The target is methylated-DNA--protein-cysteine methyltransferase from Actinomycetes; the sequence shown may be one domain of it.

Target sequence: MTSTITTPATTTSATTTSATTAQWTSIPTPDGTFTVIADDAERVLASGWTDDPEYLTALVHRSIRPATLARTDGLDALRASVESYYAGTFSAIDDVEVRQHSGPFLERAWPVLRTVGPGEPVSYTAFAEMSGAPTAIRGAAAACSRNAAALFVPCHRVLRSDGSLGGFRYGLPIKRSLLVREGYRFD

Starting minibinder sequence: SLEALLDDFRRRFAQFVADRQAAGLPVDADSLYGFLDEFLASVGEAQVSDDDLYQLEEALADAEEAL

Backbone model:
Amino acid sequence: MTSTITTPATTTSATTTSATTAQWTSIPTPDGTFTVIADDAERVLASGWTDDPEYLTALVHRSIRPATLARTDGLDALRASVESYYAGTFSAIDDVEVRQHSGPFLERAWPVLRTVGPGEPVSYTAFAEMSGAPTAIRGAAAACSRNAAALFVPCHRVLRSDGSLGGFRYGLPIKRSLLVREGYRFD
Amino acid sequence: SLEALLDDFRRRFAQFVADRQAAGLPVDADSLYGFLDEFLASVGEAQVSDDDLYQLEEALADAEEAL
């Protein structure tokens, strides 16, 4: 609601004081509550297995972090994608638009990670090489740990070279569950 | 302290970039993460908490973007 009494020429430009509001919704899954935060173009800003949207907002880089969150029962296309993934249509998440910001390497690595298919996880070493930095294993790990858009950017599909899980923000039981669901067989 | 760690990191990072540019060497992701590895080894990685590491990684990404 704009005030009816306005100081004339000192009004900020339309772009400098605009509040950004992102919408969020939670989806029950076999791995627990999955929450998605999306911008006004329905691009995923953050997602993960938590019922706390503020936790997820903190993972979003400051330059694109929404100022406010609004809970919604909407976001039907995003909800359907997650539900279809859990129903066994793993490609349902592939074309969901994601918006993340960081330094050049991570912004290059996240799209590369989206090319890793279900049931075909890669090692951190292979992921580093695929991302154009074959010796930056720590960079590959950072791309996973700093990924705000879990599932849609499938950091659960990166393993240690010996086949062990490594790390996962939402806990190794969920990482294992996702990999088994996708058809990966642990020895 | 975290502030001292980050100040040291940023100072040494600036020198690292200057040295590589003067030598005509690339400042690419391999070299940047190589720098982070050497920095962690020099300060004793076991002494760096997970929170400190997260902040160093953020500082590295910010520094990369500024290049």

The structures and the verdicts on binding below all come from computation; nothing here was measured in a laboratory.

## Variant 1: L40M/E57A/D62G

This variant combined L40M on the binder's second helix with E57A and D62G on its third. It was far less likely to bind than the starting design, by the model, so the start remained the incumbent. In the start, binder Leu40 lay against target Arg138, while Glu57 and Asp62 made only slight contact, Glu57 near Ala142, Ser145 and Arg146 and Asp62 near His61 and Arg62. The variant's own placement on the target could not be predicted reliably, so its new contacts are unknown. One possible reason is that E57A and D62G both removed negative charge from a region close to target arginines.

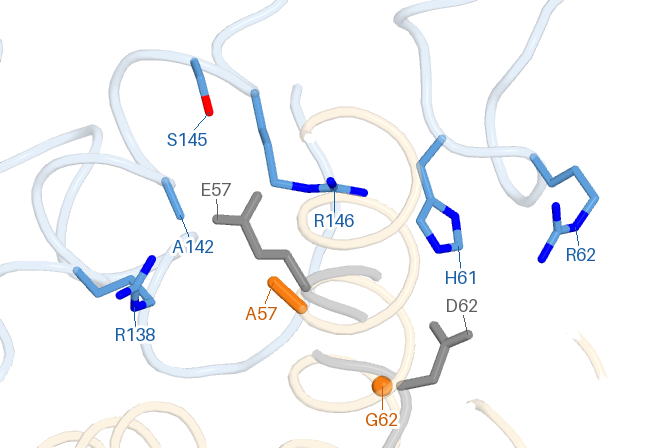
E57A and D62G, laid onto the earlier design's pose, with the old side chains in gray, the new ones in orange and target residues His61, Arg62, Arg138, Ala142, Ser145 and Arg146 in blue. The close-ups each come from a single predicted structure, whose polar contacts are dashed; the text counts only contacts that most of the models share.

## Variant 2: D30I/E45I/Y54W

Here D30I on the second helix, E45I in the loop after it and Y54W on the third helix were made together. The variant was more likely to bind than the start, by the model, and became the incumbent with all three replacements. The contacts were mixed. Asp30 had hydrogen-bonded to target Thr135 and to the backbone of Thr135 and Ala136; Ile30 kept only packing, on Ala133 and Pro134. Glu45 lost its salt bridge with Arg138, and Ile45 found no lasting partner. Trp54 kept the contacts with Arg146, including a hydrogen bond from the binder's own backbone, and added Leu59. The larger aromatic surface of tryptophan may have outweighed the losses, though no variant tested it alone.

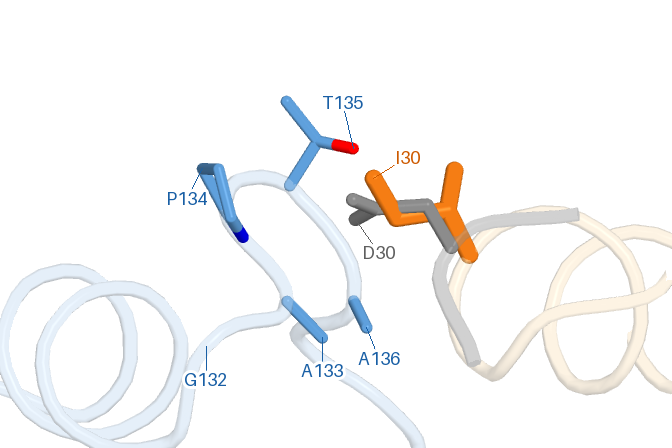
D30I, beside target residues Gly132, Ala133, Pro134, Thr135 and Ala136.

## Variant 3: Y33L/D37R/E65M

The replacements were Y33L and D37R on the second helix and E65M near the end of the third. By the model, this variant was far less likely to bind than the incumbent, which stayed in place. Tyr33 had rested against target Phe105, Arg138 and Gly139, Asp37 had formed a salt bridge with Arg138, and Glu65 had hydrogen-bonded to His101. No dependable pose emerged for the variant, so what replaced these contacts cannot be said. D37R probably hurt, since it set a positive charge opposite the positive Arg138.

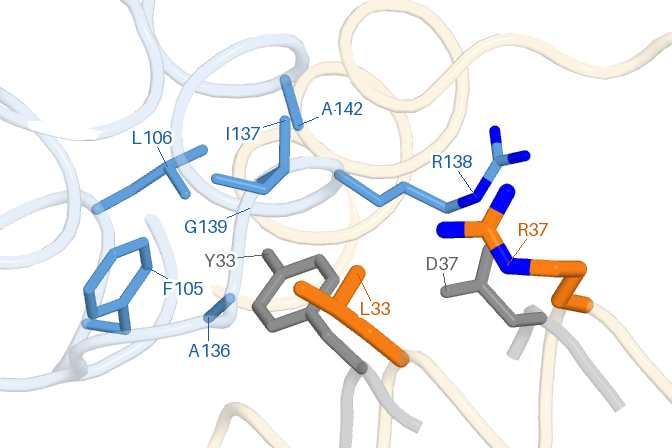
Y33L and D37R, laid onto the earlier design's pose, with target residues Phe105, Leu106, Ala136, Ile137, Arg138, Gly139 and Ala142.

## Variant 4: W54D/E57T/E58D

All three replacements, W54D, E57T and E58D, fell on the third helix. The result was far less likely to bind, by the model, and the incumbent was kept. Trp54 had covered target Leu59 and Arg146. Glu57 had packed on Arg146 and paired with its charge, and Glu58 had formed salt bridges with Arg62 and Arg146. The variant's position on the target was too uncertain to read. W54D may have contributed by exchanging a broad aromatic side chain for a small charged one beside the nonpolar Leu59.

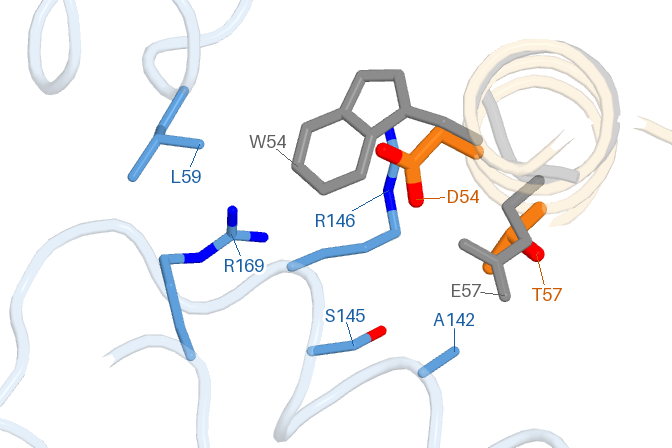
W54D and E57T, laid onto the earlier design's pose, with target residues Leu59, Ala142, Ser145, Arg146 and Arg169.

## Variant 5: D37Q/E57F/E58T

This variant joined D37Q on the second helix to E57F and E58T on the third. The model made it far less likely to bind, and the incumbent did not change. In the incumbent, Asp37 paired with target Arg138, Glu57 with Arg146, and Glu58 with both Arg62 and Arg146. The prediction offered no trustworthy view of the new side chains. A shared feature suggests a reason: each replacement swapped an acidic side chain for an uncharged one opposite positively charged arginine.

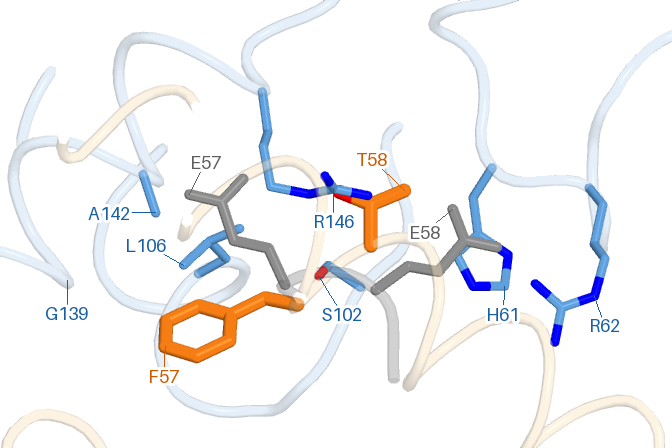
E57F and E58T, laid onto the earlier design's pose, with target residues His61, Arg62, Ser102, Leu106, Gly139, Ala142 and Arg146.

## Variant 6: A29M/L36Y/E64M

A29M and L36Y altered the second helix, and E64M the third. The variant was far less likely to bind, by the model, so the incumbent stood. This time a pose was predicted, but the binder sat differently on the target. Ala29 had touched Phe105; Met29 instead met Gly171 and Leu172. Leu36 had packed on Arg138, whereas Tyr36 only grazed Ser145. Glu64 had packed on Pro104 and Phe105 and hydrogen-bonded to the backbone of Phe105, while Met64 held no lasting contact. The added bulk at positions 29 and 36 may have upset the original fit.

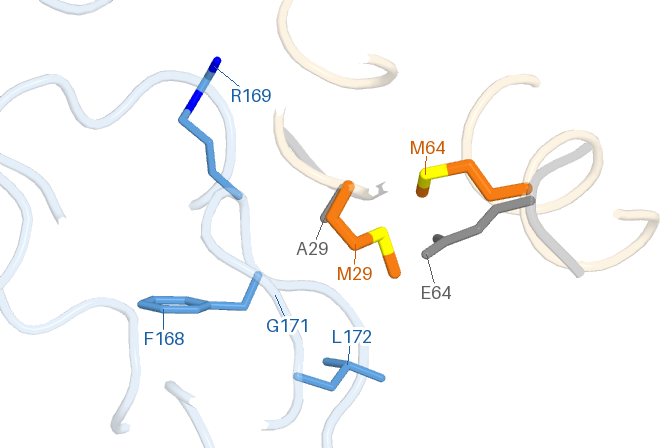
A29M and E64M, with the old binder laid onto the new pose, near target residues Phe168, Arg169, Gly171 and Leu172.

## Variant 7: A29S/E57D/E64I

The replacements were A29S on the second helix, and E57D and E64I on the third. Again the variant was far less likely to bind, by the model, and the incumbent carried on. Ala29 had lain against target Phe105, Glu57 had packed on and paired with Arg146, and Glu64 had engaged Pro104 and Phe105. The model could not settle on a binding pose, leaving the fate of those contacts open. E57D kept the negative charge but shortened the side chain, which may have weakened its hold on Arg146.

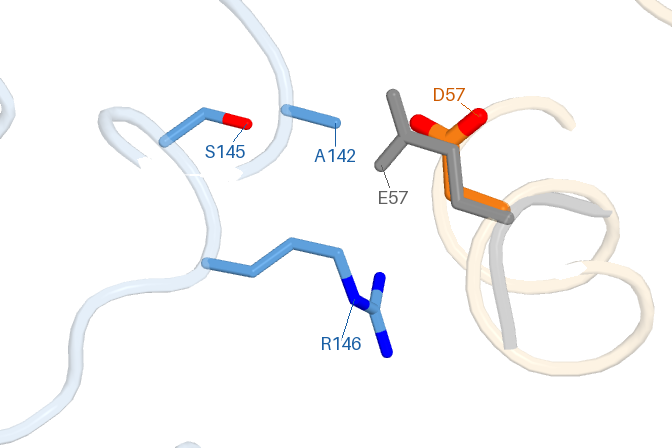
E57D, laid onto the earlier design's pose, with target residues Ala142, Ser145 and Arg146.

## Variant 8: Y33F/W54Q/E57H

Y33F on the second helix was combined with W54Q and E57H on the third. By the model this was far less likely to bind, and the incumbent remained. Tyr33 had packed on target Phe105, Arg138 and Gly139; Trp54 had covered Leu59 and Arg146; Glu57 had formed its salt bridge with Arg146. No pose was reliable enough to show what followed. Y33F is a mild change that removes only a hydroxyl group. W54Q is more drastic, giving up the aromatic surface, and is a likelier contributor, though the three were not separated.

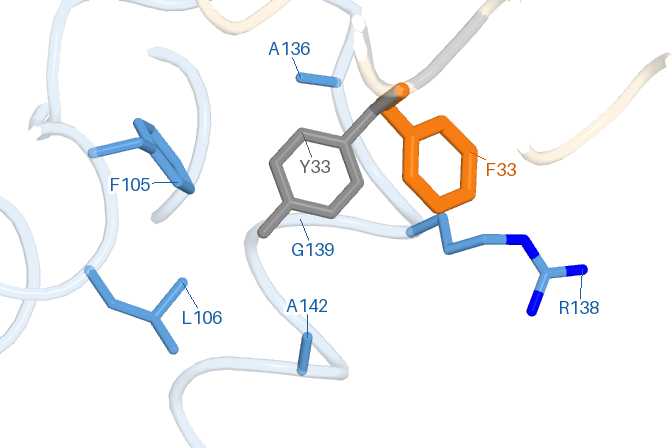
Y33F, laid onto the earlier design's pose, with target residues Phe105, Leu106, Ala136, Arg138, Gly139 and Ala142.

## Variant 9: I30D/I45E/A61E

I30D and I45E put back the starting residues on the second helix and in the loop, and A61E introduced a new one on the third helix. The variant was more likely to bind, by the model, and became the incumbent, still carrying Trp54. Asp30 regained its hydrogen bonds to target Thr135 and to the backbone of Thr135 and Ala136, and Glu45 its salt bridge with Arg138. Position 61 had only brushed Ser102 and Gly103 as alanine; as glutamate it hydrogen-bonded to Ser102 and paired with Arg146. Glu58 lost its own salt bridge with Arg146. Acidic side chains seem well suited to these polar and positive surroundings, but the gain belongs to the set.

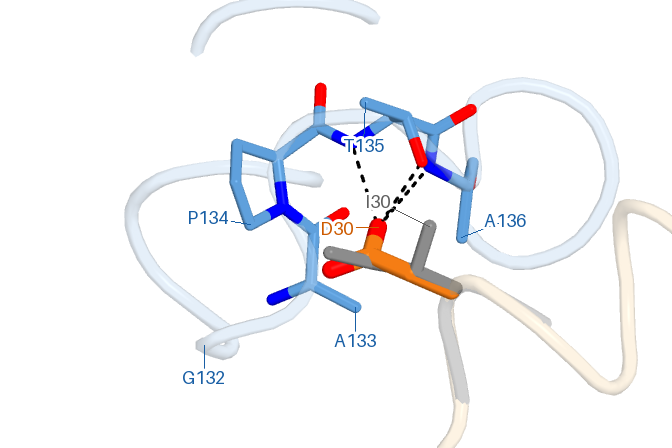
I30D, beside target residues Gly132, Ala133, Pro134, Thr135 and Ala136.

## Variant 10: Y33W/E64A

Y33W on the second helix was paired with E64A on the third. The model judged the variant more likely to bind, and it became the incumbent. Trp33 kept Tyr33's packing on target Phe105, Ala136, Arg138 and Gly139 and extended it to Ala142. Ala64 still touched Pro104 but lost the contacts with Phe105, including the hydrogen bond to its backbone. Nearby, Glu61 shifted from Arg146 towards Gly103, and Glu58 regained a salt bridge with Arg146. Tryptophan's larger aromatic surface may account for some of the gain; the share due to E64A is unknown.

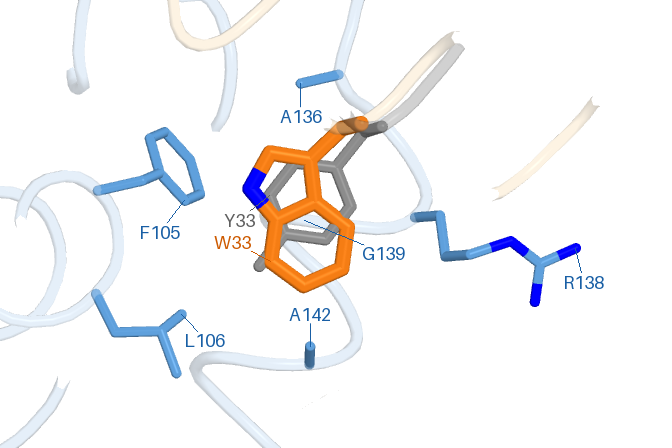
Y33W, beside target residues Phe105, Leu106, Ala136, Arg138, Gly139 and Ala142.

## Variant 11: E58M/E65D

Both replacements, E58M and E65D, lay on the third helix. The variant was less likely to bind, by the model, and was not carried forward. Glu58 had packed on target His61 and formed salt bridges with Arg62 and Arg146; Met58 made only glancing contact with Arg146. Position 65 touched the target faintly both before and after. Elsewhere, Trp54 lost Leu59 and Asp62 lost its salt bridge with Arg62. The uncharged methionine could not replace glutamate's salt bridges, which probably explains part of the drop.

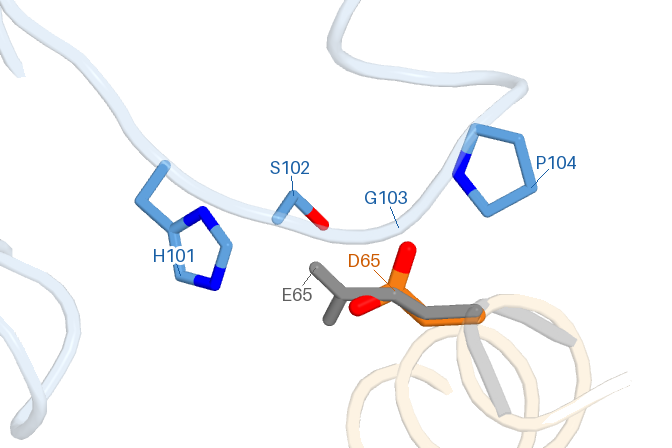
E65D, beside target residues His101, Ser102, Gly103 and Pro104.

## Variant 12: D30E/E45D/W54K

This variant carried D30E on the second helix, E45D in the loop and W54K on the third helix. It was far less likely to bind, by the model, leaving the incumbent unchanged. Asp30 had been hydrogen-bonded around target Thr135 and Ala136, Glu45 had paired with Arg138, and Trp54 had packed on Leu59 and Arg146. The variant's pose was unreliable. D30E and E45D preserved charge and changed only length, whereas W54K brought a positive charge towards the positive Arg146, a plausible source of trouble.

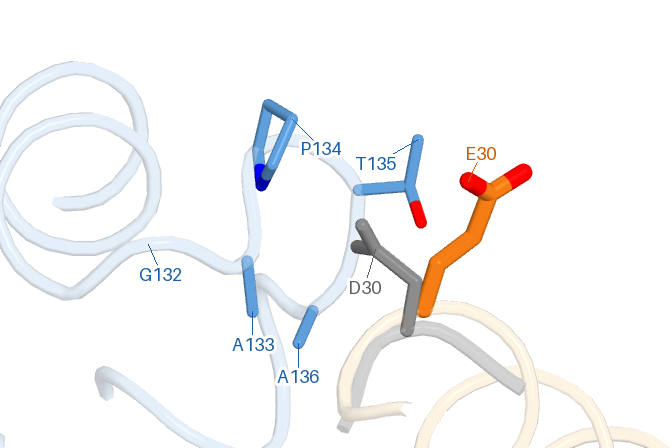
D30E, laid onto the earlier design's pose, with target residues Gly132, Ala133, Pro134, Thr135 and Ala136.

## Variant 13: E45H/E61M/D62E

E45H changed the loop, while E61M and D62E changed the third helix. The outcome was far less likely to bind, by the model, and the incumbent was retained. Glu45 had paired with target Arg138. Glu61 had hydrogen-bonded to Ser102 and to the backbone of Gly103, Phe105 and Leu106, and Asp62 had held His61 and Arg62. The model gave no firm picture of the replacements. E61M may have mattered because methionine's nonpolar side chain cannot replace glutamate's hydrogen bonds.

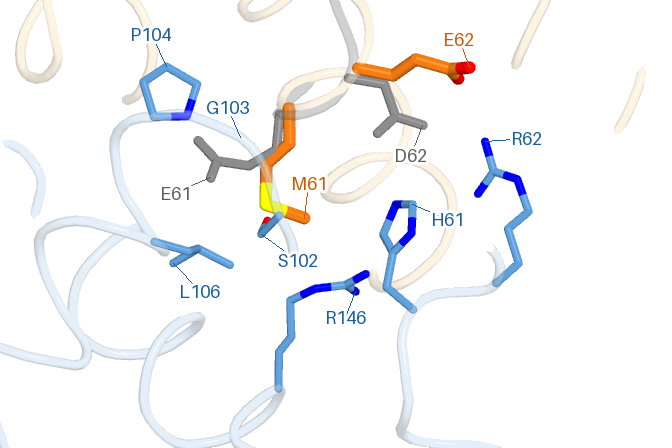
E61M and D62E, laid onto the earlier design's pose, with target residues His61, Arg62, Ser102, Gly103, Pro104, Leu106 and Arg146.

## Variant 14: W33Y/E45P/W54D

W33Y on the second helix, E45P in the loop and W54D on the third helix came together here. The variant was far less likely to bind, by the model, and the incumbent stayed. Trp33 had packed from target Phe105 across to Ala142, Glu45 had paired with Arg138, and Trp54 had covered Leu59 and Arg146. Where the new side chains would sit remained unclear. Tyr33 had served in earlier incumbents, so it is unlikely to explain so large a fall alone. The loss of aromatic surface in W54D is a stronger candidate.

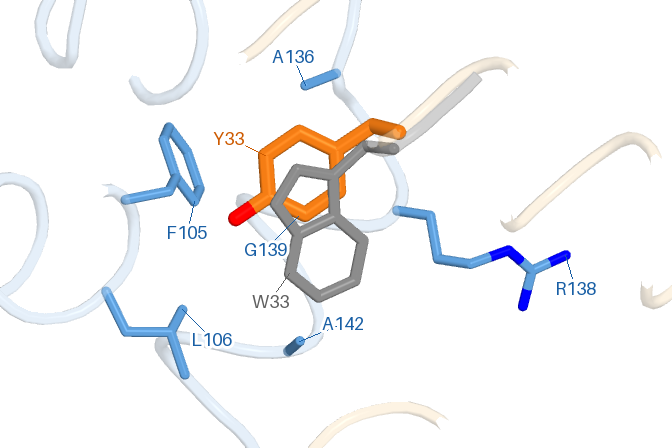
W33Y, laid onto the earlier design's pose, with target residues Phe105, Leu106, Ala136, Arg138, Gly139 and Ala142.

## Variant 15: L40K/L53M/E61I

L40K changed the second helix, and L53M and E61I the third. By the model, the variant was far less likely to bind, and the incumbent held. Leu40 had packed on target Arg138, Leu53 had barely reached the same residue, and Glu61 had hydrogen-bonded to Ser102 and the neighbouring backbone. No believable pose was available for comparison. L40K placed a positive charge near the positive Arg138, which may have been unfavourable.

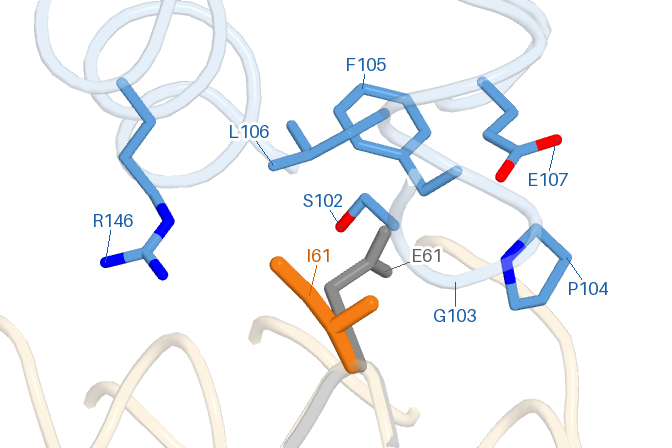
E61I, laid onto the earlier design's pose, with target residues Ser102, Gly103, Pro104, Phe105, Leu106, Glu107 and Arg146.

## The final design

The best design was the incumbent set by Y33W/E64A. It differs from the start by Y33W, Y54W, A61E and E64A, and is far more likely to bind than the start, by the model.

Final sequence: SLEALLDDFRRRFAQFVADRQAAGLPVDADSLWGFLDEFLASVGEAQVSDDDLWQLEEALEDAAEAL

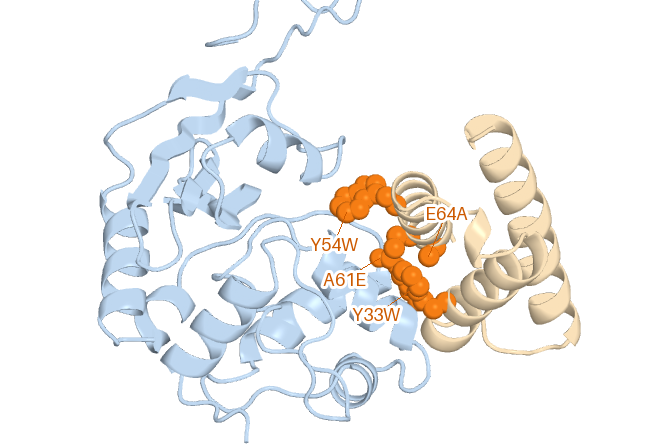
The whole final complex, with the target in pale blue, the binder in pale orange and the side chains that differ from the start as orange spheres.

## What this target wants from a binder

The predictions favor aromatic side chains at binder positions 33 and 54. Tryptophan at 33 covers target Phe105, Ala136, Arg138, Gly139 and Ala142; at 54 it covers Leu59 and Arg146. Tyrosine served at both positions in earlier designs, but aspartate, glutamine and lysine at 54 appeared only in variants that fell far behind.

They also favor acidic side chains facing the target's arginines: Asp37 and Glu45 towards Arg138, Glu57 towards Arg146, Glu58 towards Arg62 and Arg146, and Asp62 towards Arg62. Length may matter as well as charge, since variants containing E57D, E58D, E45D or D62E all lost ground, though always with other replacements. Position 45 is less strict than it looks, because isoleucine was carried there for a time.

Asp30 and Glu61 suit the hydrogen-bonding stretches around Thr135 and Ala136, and from Ser102 to Leu106. Neither is indispensable: Ile30 and Ala61 both sat in earlier incumbents. Position 64 accepts alanine beside Pro104, while the variants with methionine or isoleucine there failed.

Ala29, Leu36 and Leu40 are best left alone, as every variant that altered them did far worse. The main things to avoid are positive charge opposite Arg138 or Arg146, and loss of aromatic surface at position 54. Since nearly every replacement was tested in company, these are leanings for a designer to test singly, not settled rules.